Biochemist: The target is a catechol 2,3-dioxygenase-like enzyme of the lactoylglutathione lyase family, or possibly one domain of it: MADDAPPRMRATSVSIGTPRPRQAAAFYAALLGWRVTADDGPGPGEPPEAGWAQVAPPRGETGLTINLEHERHFVAPVWPARPGEPLASQHLDVQVDGDLDAAVAHALACGARLADPQPQGDVRVMLDPDGHPFCLFV

The starting minibinder is: SRVQALARRRVEENGFEVNLIPQPDPDDEDGGEETFVLVFSPSGDLLGYAIGHSDYEDYSDAEVRAIVDEAIADARALQQ

Computed backbone of the complex, before any changes:
């Protein structure tokens, strides 16, 4: 008899918890040159910062979408990690074609911050507006 | 430019800071541009945004203020 095959599965998105989903989506869309594909404001009785948003690659390009999900109890991660502090257990790696310093300047203009310390010359660790670390690399 | 100066003045007179980020419009098959209007608190928190699409530099002063005011309204809502 035929072997049982596992179901086919695809990762389609990564989700990032944020105190301000719509602002976070604007940051990633501006940073990456991506599309804001959803921009939902707060529901009835929710605070003004609540909502849900999504960014996706330009048409015809593949990649995981990024979901921005409101986290009412958000606490900014601490990077580098320290015992007992909120952990940044996952991050985006963003490959830069060409000038890493120009990419840093662009990220700063979008609302990122440069993290401290910086581990290597071919990587820049950045913080998004909510304090999530991400890496620009060549 | 006129649009950048107007946007900056409008945002600053309301107590915020602004960056304008032009880039290709990823939804425009003909290669049009868009501009993100990103509104920050004085401490650098991103509080509001609006998007000006193709030909933003052709907008009247009133149209520029209307788009910028969308981002300002979002920023004010988060400060209350």
């Amino acid at each position: 008899m035929a072997d049982d095959a596992p179901p086919r599965m695809r990762a389609t998105s990564v989700s990032i918890g944020t105190p301000r989903p719509r602002q976070a989506a604007a940051f990633y869309a501006a940073l990456l040159g991506w599309r804001v594909t959803a921009d939902d404001g707060p529901g009835p009785g929710e605070p003004p910062e609540a909502g849900w948003a999504q960014v996706a690659p330009p048409r015809g390009e593949t990649g995981l979408t990024i979901n921005l999900e409101h986290e009412r109890h958000f606490v900014a991660p601490v990077w580098p990690a320290r015992p007992g502090e909120p952990l940044a257990s996952q991050h985006l790696d963003v490959q830069v074609d060409g000038d890493l310093d120009a990419a840093v300047a662009h990220a700063l203009a979008c609302g990122a911050r440069l993290a401290d310390p910086q581990p290597q010359g071919d990587v820049r660790v950045m913080l998004d507006p909510d304090g999530h670390p991400f890496c620009l690399f060549v | 430019s006129r649009v950048q100066a107007l946007a900056r003045r409008r945002v600053e007179e309301n107590g915020f800071e602004v960056n304008l980020i032009p880039q290709p419009d990823p939804d425009d098959e003909d290669g049009g541009e868009e501009t993100f209007v990103l509104v920050f608190s004085p401490s650098g928190d991103l509080l509001g945004y609006a998007i000006g699409h193709s030909d933003y530099e052709d907008y009247s002063d009133a149209e520029v203020r209307a788009i910028v005011d969308e981002a300002i309204a979002d920023a004010r809502a988060l400060q209350q």

Where do they meet?

Structural biologist: The binder's strands cover a largely nonpolar helical patch on the target, including Ala26, Phe27, Ala29, Ala30, Ala109 and Cys110. A binder loop and helix reach the flanking arginines. All structures and binding effects here are computed, not measured, and may be mistaken.

Biochemist: The first step is Asp27Asn. This loop aspartate pairs with target Arg35 and Arg59. Does its charge matter?

Structural biologist: Computed binding stays about level, so the start remains the incumbent, our best so far. Asn27 still rests against Arg35 but loses both salt bridges and a backbone hydrogen bond. These links seem dispensable, perhaps because water competes for them.

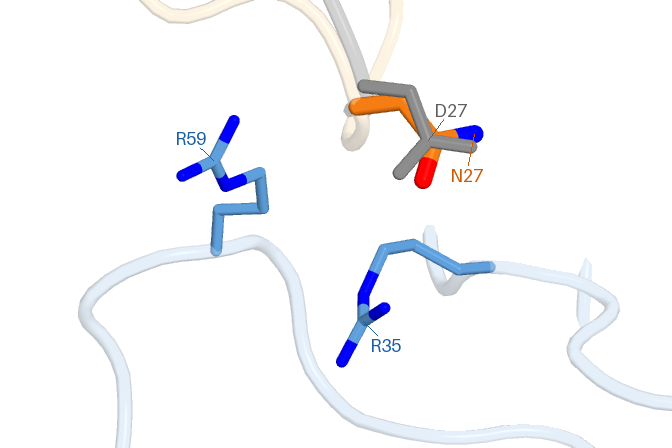
Asp27Asn beside target Arg35 and Arg59, with the old side chain gray, the new orange and the target blue. Only one of the repeated predictions is pictured each time, with dashes for its possible hydrogen bonds; the discussion ignores those that don't recur across predictions.

Biochemist: And Tyr49Leu, in the third strand? The tyrosine lies against target Ala26 and hydrogen-bonds to Asp39.

Structural biologist: It is predicted to bind worse. Leucine keeps the Ala26 contact but has no hydroxyl for Asp39, a likely cost, though contacts also shift elsewhere.

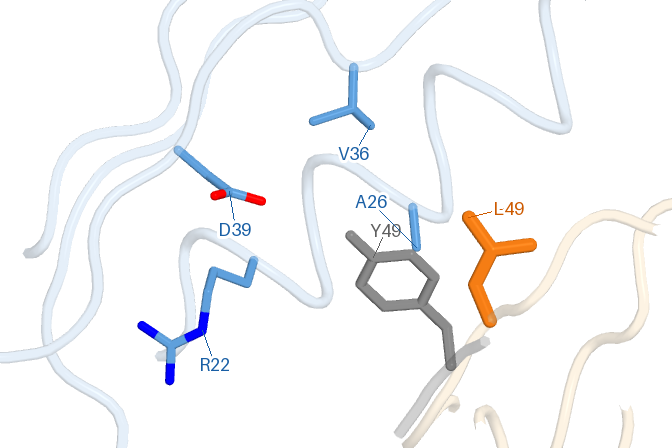
Tyr49Leu with target Arg22, Ala26, Val36 and Asp39.

Biochemist: What about Asn19Phe? This first-strand asparagine hydrogen-bonds to the backbone of target Ala109.

Structural biologist: A large predicted loss, with no reliable docked arrangement. Phenylalanine cannot make that bond, and its ring may crowd the backbone.

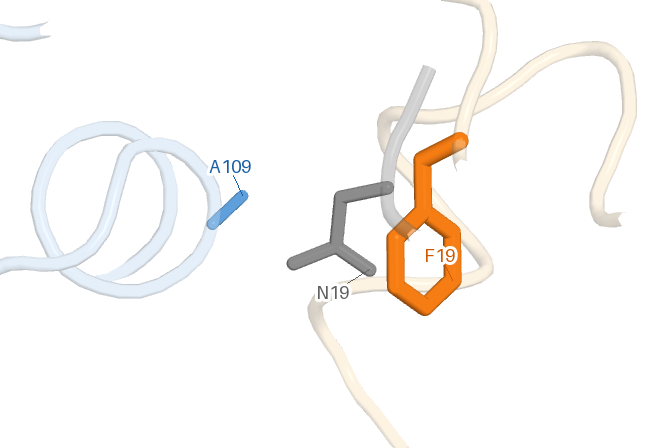
Asn19Phe overlaid on the incumbent's pose, near target Ala109.

Biochemist: Next is Asp27Glu/Leu38Ala/Phe40Tyr/Leu46Asn. Besides the aspartate's arginine pairing, Leu38 touches target Cys110, Phe40 touches Cys110 and Gly111, and Leu46 touches Gln23 and Phe27.

Structural biologist: Computed binding goes down sharply, and the binder's placement becomes uncertain. Shrinking or adding polarity to three nonpolar side chains could spoil the central packing, but no single change can be blamed.

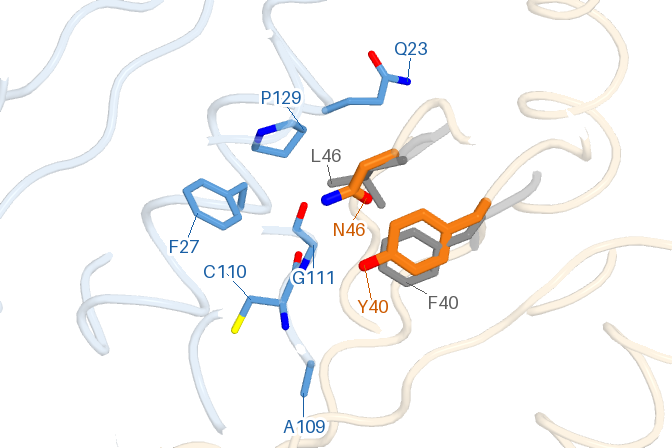
Phe40Tyr and Leu46Asn overlaid on the incumbent's pose, near target Gln23, Phe27 and Cys110.

Biochemist: Then Leu46Ser alone, at that loop position over target Gln23 and Phe27?

Structural biologist: It is predicted to bind far worse, with no convincing pose. Small, polar serine probably cannot cover the target's aromatic ring as leucine does.

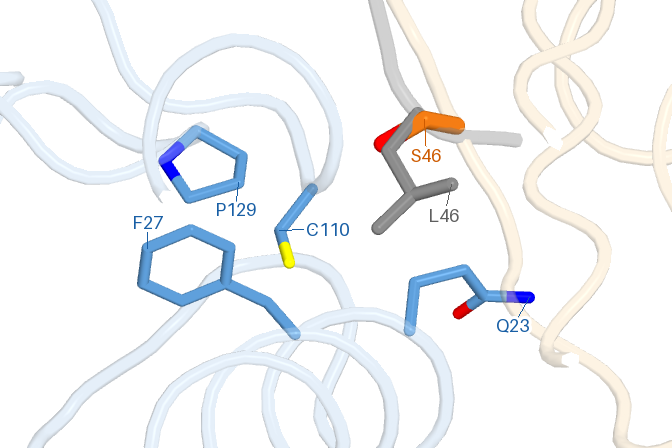
Leu46Ser overlaid on the incumbent's pose, near target Gln23 and Phe27.

Biochemist: How about Asp55Gly, at a loop position with no steady target contact?

Structural biologist: That is a predicted gain, and it becomes the incumbent. Gly55 makes no steady contact either, and binder Ile21 loses target Cys110, so contacts don't explain it. Glycine might let the loop turn more easily.

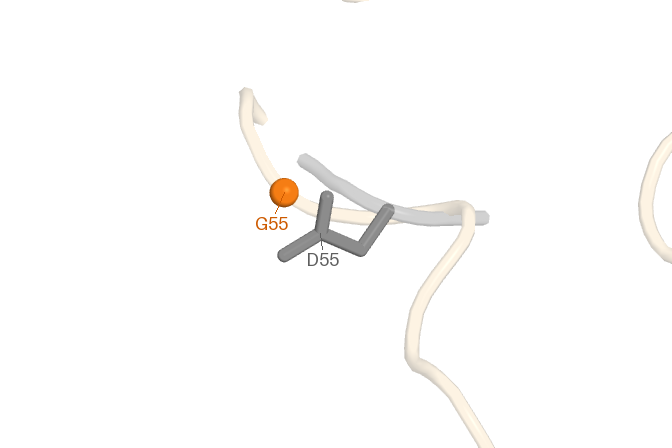
Asp55Gly, with no target residue close enough to show.

Biochemist: On that background comes Glu34Met/Asp45Glu/His53Glu/Leu78Ile. Only Leu78, in the second helix, has steady contacts: target Gln23, Pro48 and Glu49.

Structural biologist: Computed binding goes down. Met34 lies against target Arg35, Glu53 forms a salt bridge with it, and Glu45 grazes Arg20. Ile78 trades Gln23 and Pro48 for Arg20. New contacts evidently don't guarantee improvement, and this step cannot separate the causes.

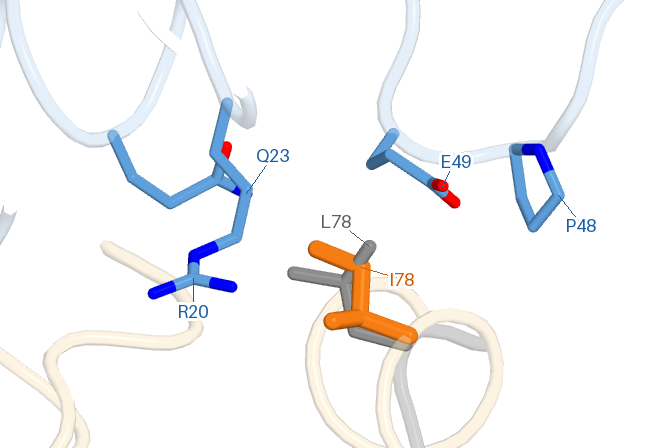
Leu78Ile with target Arg20, Gln23, Pro48 and Glu49.

Biochemist: What of Pro26Lys/Glu29Asp/Glu34Leu/Leu46Ile? Pro26 rests on target Arg35 and Pro58, Glu29 pairs with Arg59, Glu34 has no steady partner, and Leu46 covers Gln23 and Phe27.

Structural biologist: A predicted loss. Asp29 and Ile46 preserve their contacts, and Leu34 brushes Arg35. Lys26 leaves Arg35 and pairs with target Glu61, while binder Asp74 loses its bridge to Arg22. That lost bridge, or a looser loop without proline, may contribute.

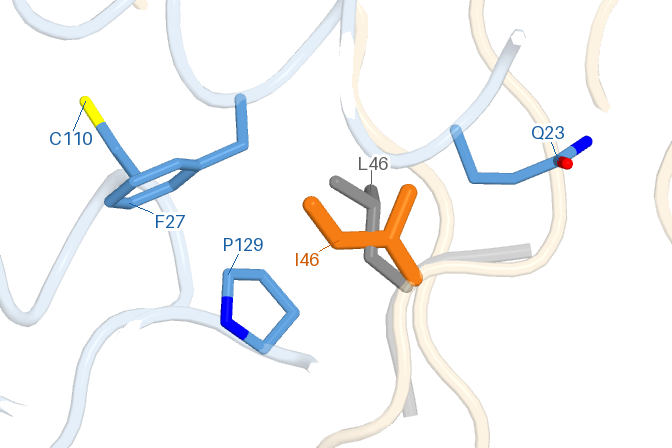
Leu46Ile with target Gln23, Phe27, Cys110 and Pro129.

Biochemist: Now Pro26Gly/Glu29Asp/Asp74Phe/Leu78Arg. This takes the same two loop residues, plus Asp74, paired with target Arg22, and Leu78, against target Gln23, Pro48 and Glu49.

Structural biologist: Computed binding drops steeply. Gly26 and Asp29 have no steady contacts, Phe74 lies against target Arg22 and Gln23 without a salt bridge, and Arg78 sits beside Arg20. Repulsion between those like charges plausibly adds to the lost contacts.

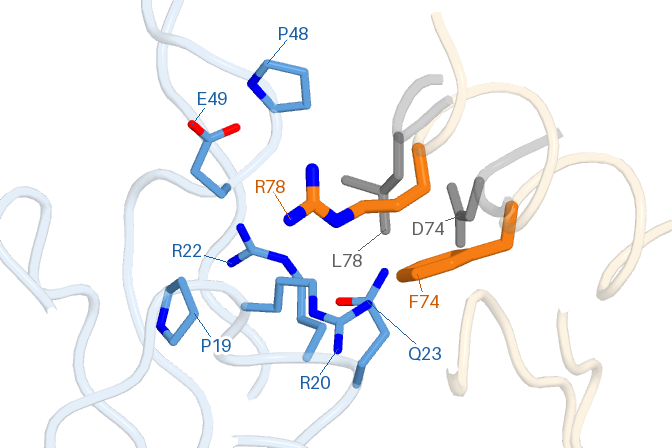
Leu78Arg and Asp74Phe near target Arg20, Arg22, Gln23 and Glu49.

Biochemist: And His53Glu by itself? This loop histidine has no steady partner on the target.

Structural biologist: It is predicted to bind worse. Glu53 finds no steady partner this time, so contacts offer no explanation. It may have contributed to the earlier combination's loss.

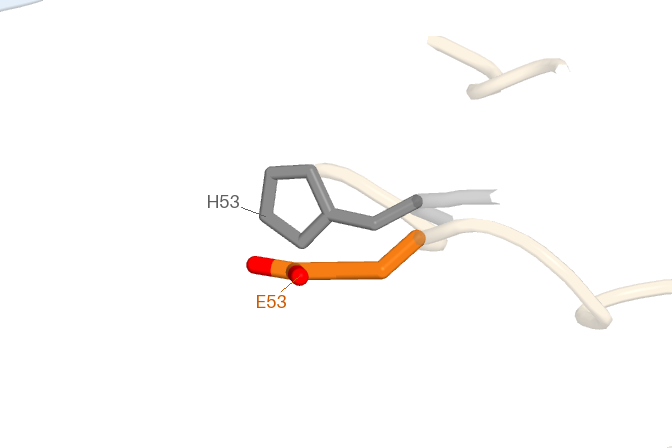
His53Glu, with no target residue close enough to show.

Biochemist: Consider Gln23Phe/Thr35Val/Pro42Lys/Leu78Ala. The binder's own Gln23 skims target Ala29, Ala30, Gly33 and His106. Thr35 and Pro42 lack steady contacts, and Leu78 sits as before.

Structural biologist: The result is a predicted loss. Phe23 only grazes target Gly33, Ala78 only grazes target Gln23, and Val35 and Lys42 stay clear. Binder Pro26 and Leu46 also lose contacts. Alanine may be too short at 78, though it isn't tested alone.

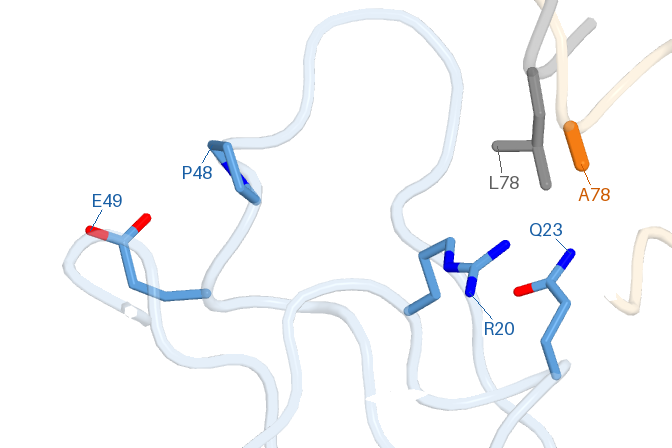
Leu78Ala with target Arg20, Gln23, Pro48 and Glu49.

Biochemist: What happens with Asp25Ala/Asp27Ser/Phe40Tyr/Asp74Tyr? Asp25 has no steady contact. In the incumbent, Asp27 pairs with target Arg35, Asp74 pairs with Arg22, and Phe40 touches Gly111.

Structural biologist: Computed binding falls a long way, and no dependable complex emerges. Removing three acids may weaken attraction to this arginine-rich surface, and tyrosine's hydroxyl may fit poorly at 40.

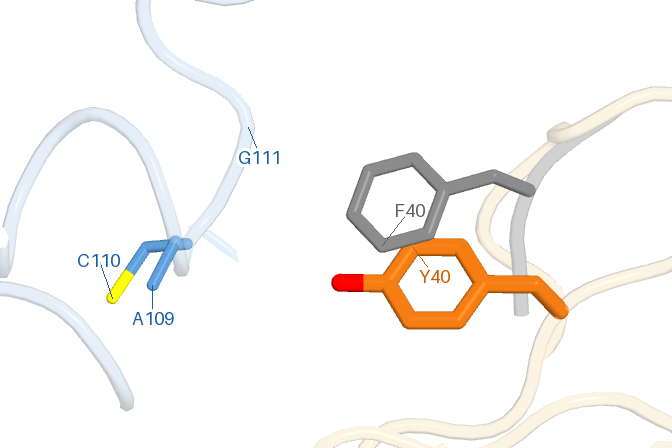
Phe40Tyr with target Ala109, Cys110 and Gly111.

Biochemist: And Ile21Leu/Phe40Tyr/Tyr49Asp/Ala77His? Ile21 touches target Ala109, Phe40 touches Gly111, Tyr49 meets Ala26 and Asp39, and Ala77 brushes Pro48.

Structural biologist: Here the predicted loss is large, and the docking is unresolved. Asp49 would remove the ring and bring negative charge toward target Asp39. Phe40Tyr appears in three heavy losses now, but never alone.

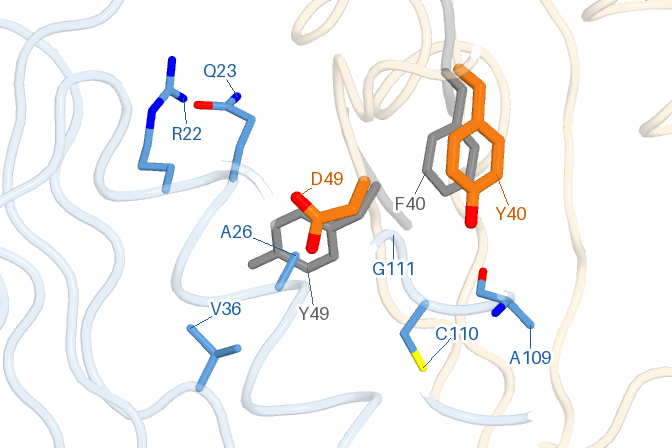
Tyr49Asp and Phe40Tyr overlaid on the incumbent's pose, near target Ala26, Cys110 and Gly111.

Biochemist: Take Gln23Lys/Glu29Ser/Phe40Met/Leu46Arg. Binder Gln23 skims the site, Glu29 pairs with target Arg59, Phe40 meets Gly111, and Leu46 covers target Gln23 and Phe27.

Structural biologist: This is predicted to bind much worse, without a trustworthy pose. Arg46 would put charge against a nonpolar patch, which fits the serine result, but the other changes may share the blame.

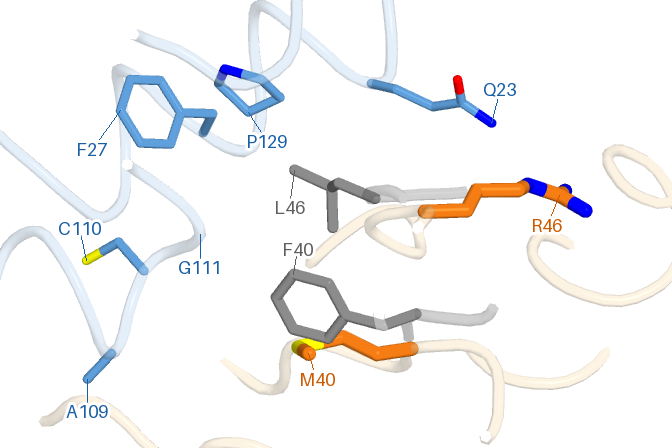
Leu46Arg and Phe40Met near target Gln23, Phe27, Cys110 and Gly111.

Biochemist: How does Glu17Arg/Glu34Met/Asp45Glu/Gly52Leu fare? Position 45 is in a loop, the others are in strands, and none steadily touches the target.

Structural biologist: Computed binding goes up, making this the incumbent. Glu45 grazes target Arg20 and the rest make no steady contact, so the interface says little about why. Methionine and leucine generally suit strands better than glutamate and glycine and might steady the sheet, but credit belongs to the set.

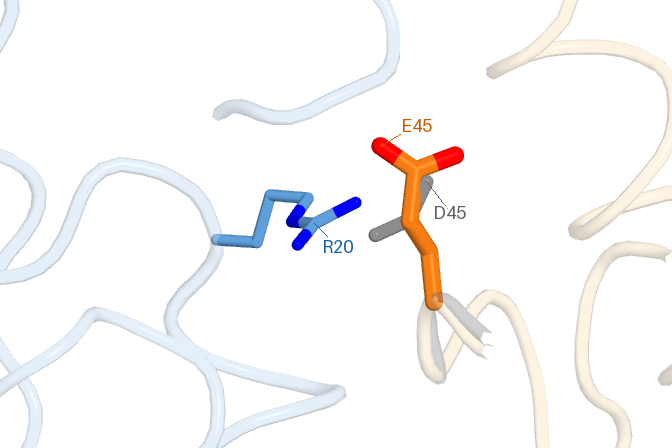
Asp45Glu beside target Arg20.

Biochemist: What about Leu78Ile alone? Leucine still meets target Gln23, Pro48 and Glu49.

Structural biologist: Predicted binding is essentially unchanged, so the incumbent stays. Ile78 touches Arg20 and Glu49, while binder Ala77 picks up Pro48. This edge seems to accept either nonpolar shape, making His53Glu the likelier culprit when they appeared together.

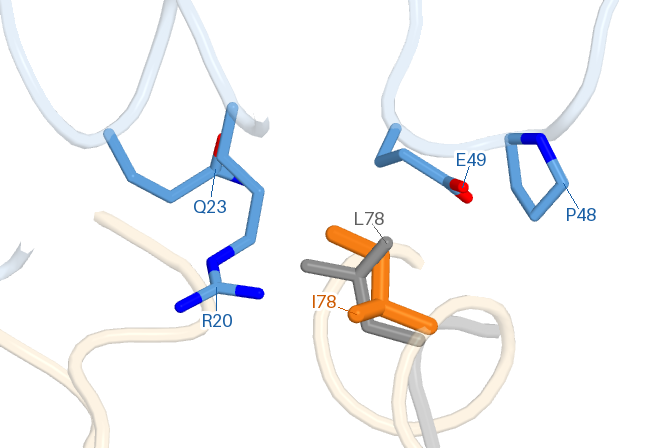
Leu78Ile with target Arg20, Gln23, Pro48 and Glu49.

Biochemist: And Glu70Ala, in the second helix, with no steady target contact?

Structural biologist: Computed binding holds about even, and the change is not kept. Ala70 has no steady partner either, and both residues suit a helix.

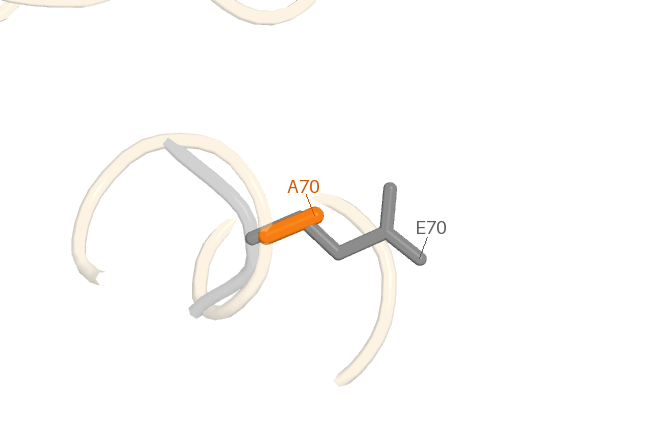
Glu70Ala, with no target residue close enough to show.

Biochemist: Which design comes out best?

Structural biologist: The one carrying Glu17Arg/Glu34Met/Asp45Glu/Gly52Leu/Asp55Gly, a large predicted gain over the start, with a confidently modelled interface: SRVQALARRRVEENGFRVNLIPQPDPDDEDGGEMTFVLVFSPSGELLGYAILHSGYEDYSDAEVRAIVDEAIADARALQQ

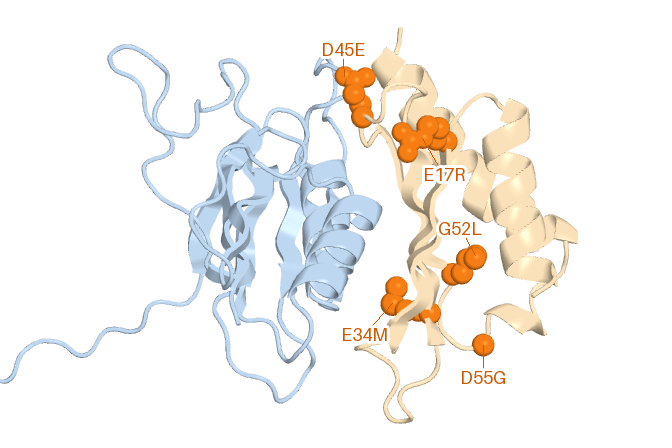
The final complex, with the target pale blue, the binder pale orange and the changed side chains as orange spheres.

Biochemist: So what does this target want?

Structural biologist: The predictions favor a nonpolar center with well-placed hydrogen bonds. Single changes best support binder Leu46 against target Phe27 and Gln23, Asn19 bonding to the Ala109 backbone, and Tyr49 reaching Ala26 and Asp39. Binder Ile21, Phe36, Leu38 and Phe40 complete the nonpolar face over target Ala29, Ala30 and Ala109 through Gly111, though none is tested alone.

At the rim, the best design keeps binder Pro26 against target Arg35 and Pro58, and Asp74 paired with Arg22. Position 78 accepts leucine or isoleucine, and the charge at 27 appears optional. The predictions argue against polar residues at 46, a bulky ring at 19, leucine at 49 and glutamate at 53, and more tentatively against tyrosine at 40 or arginine at 78. Both predicted gains preserve the central side chains and come from positions with little or no target contact.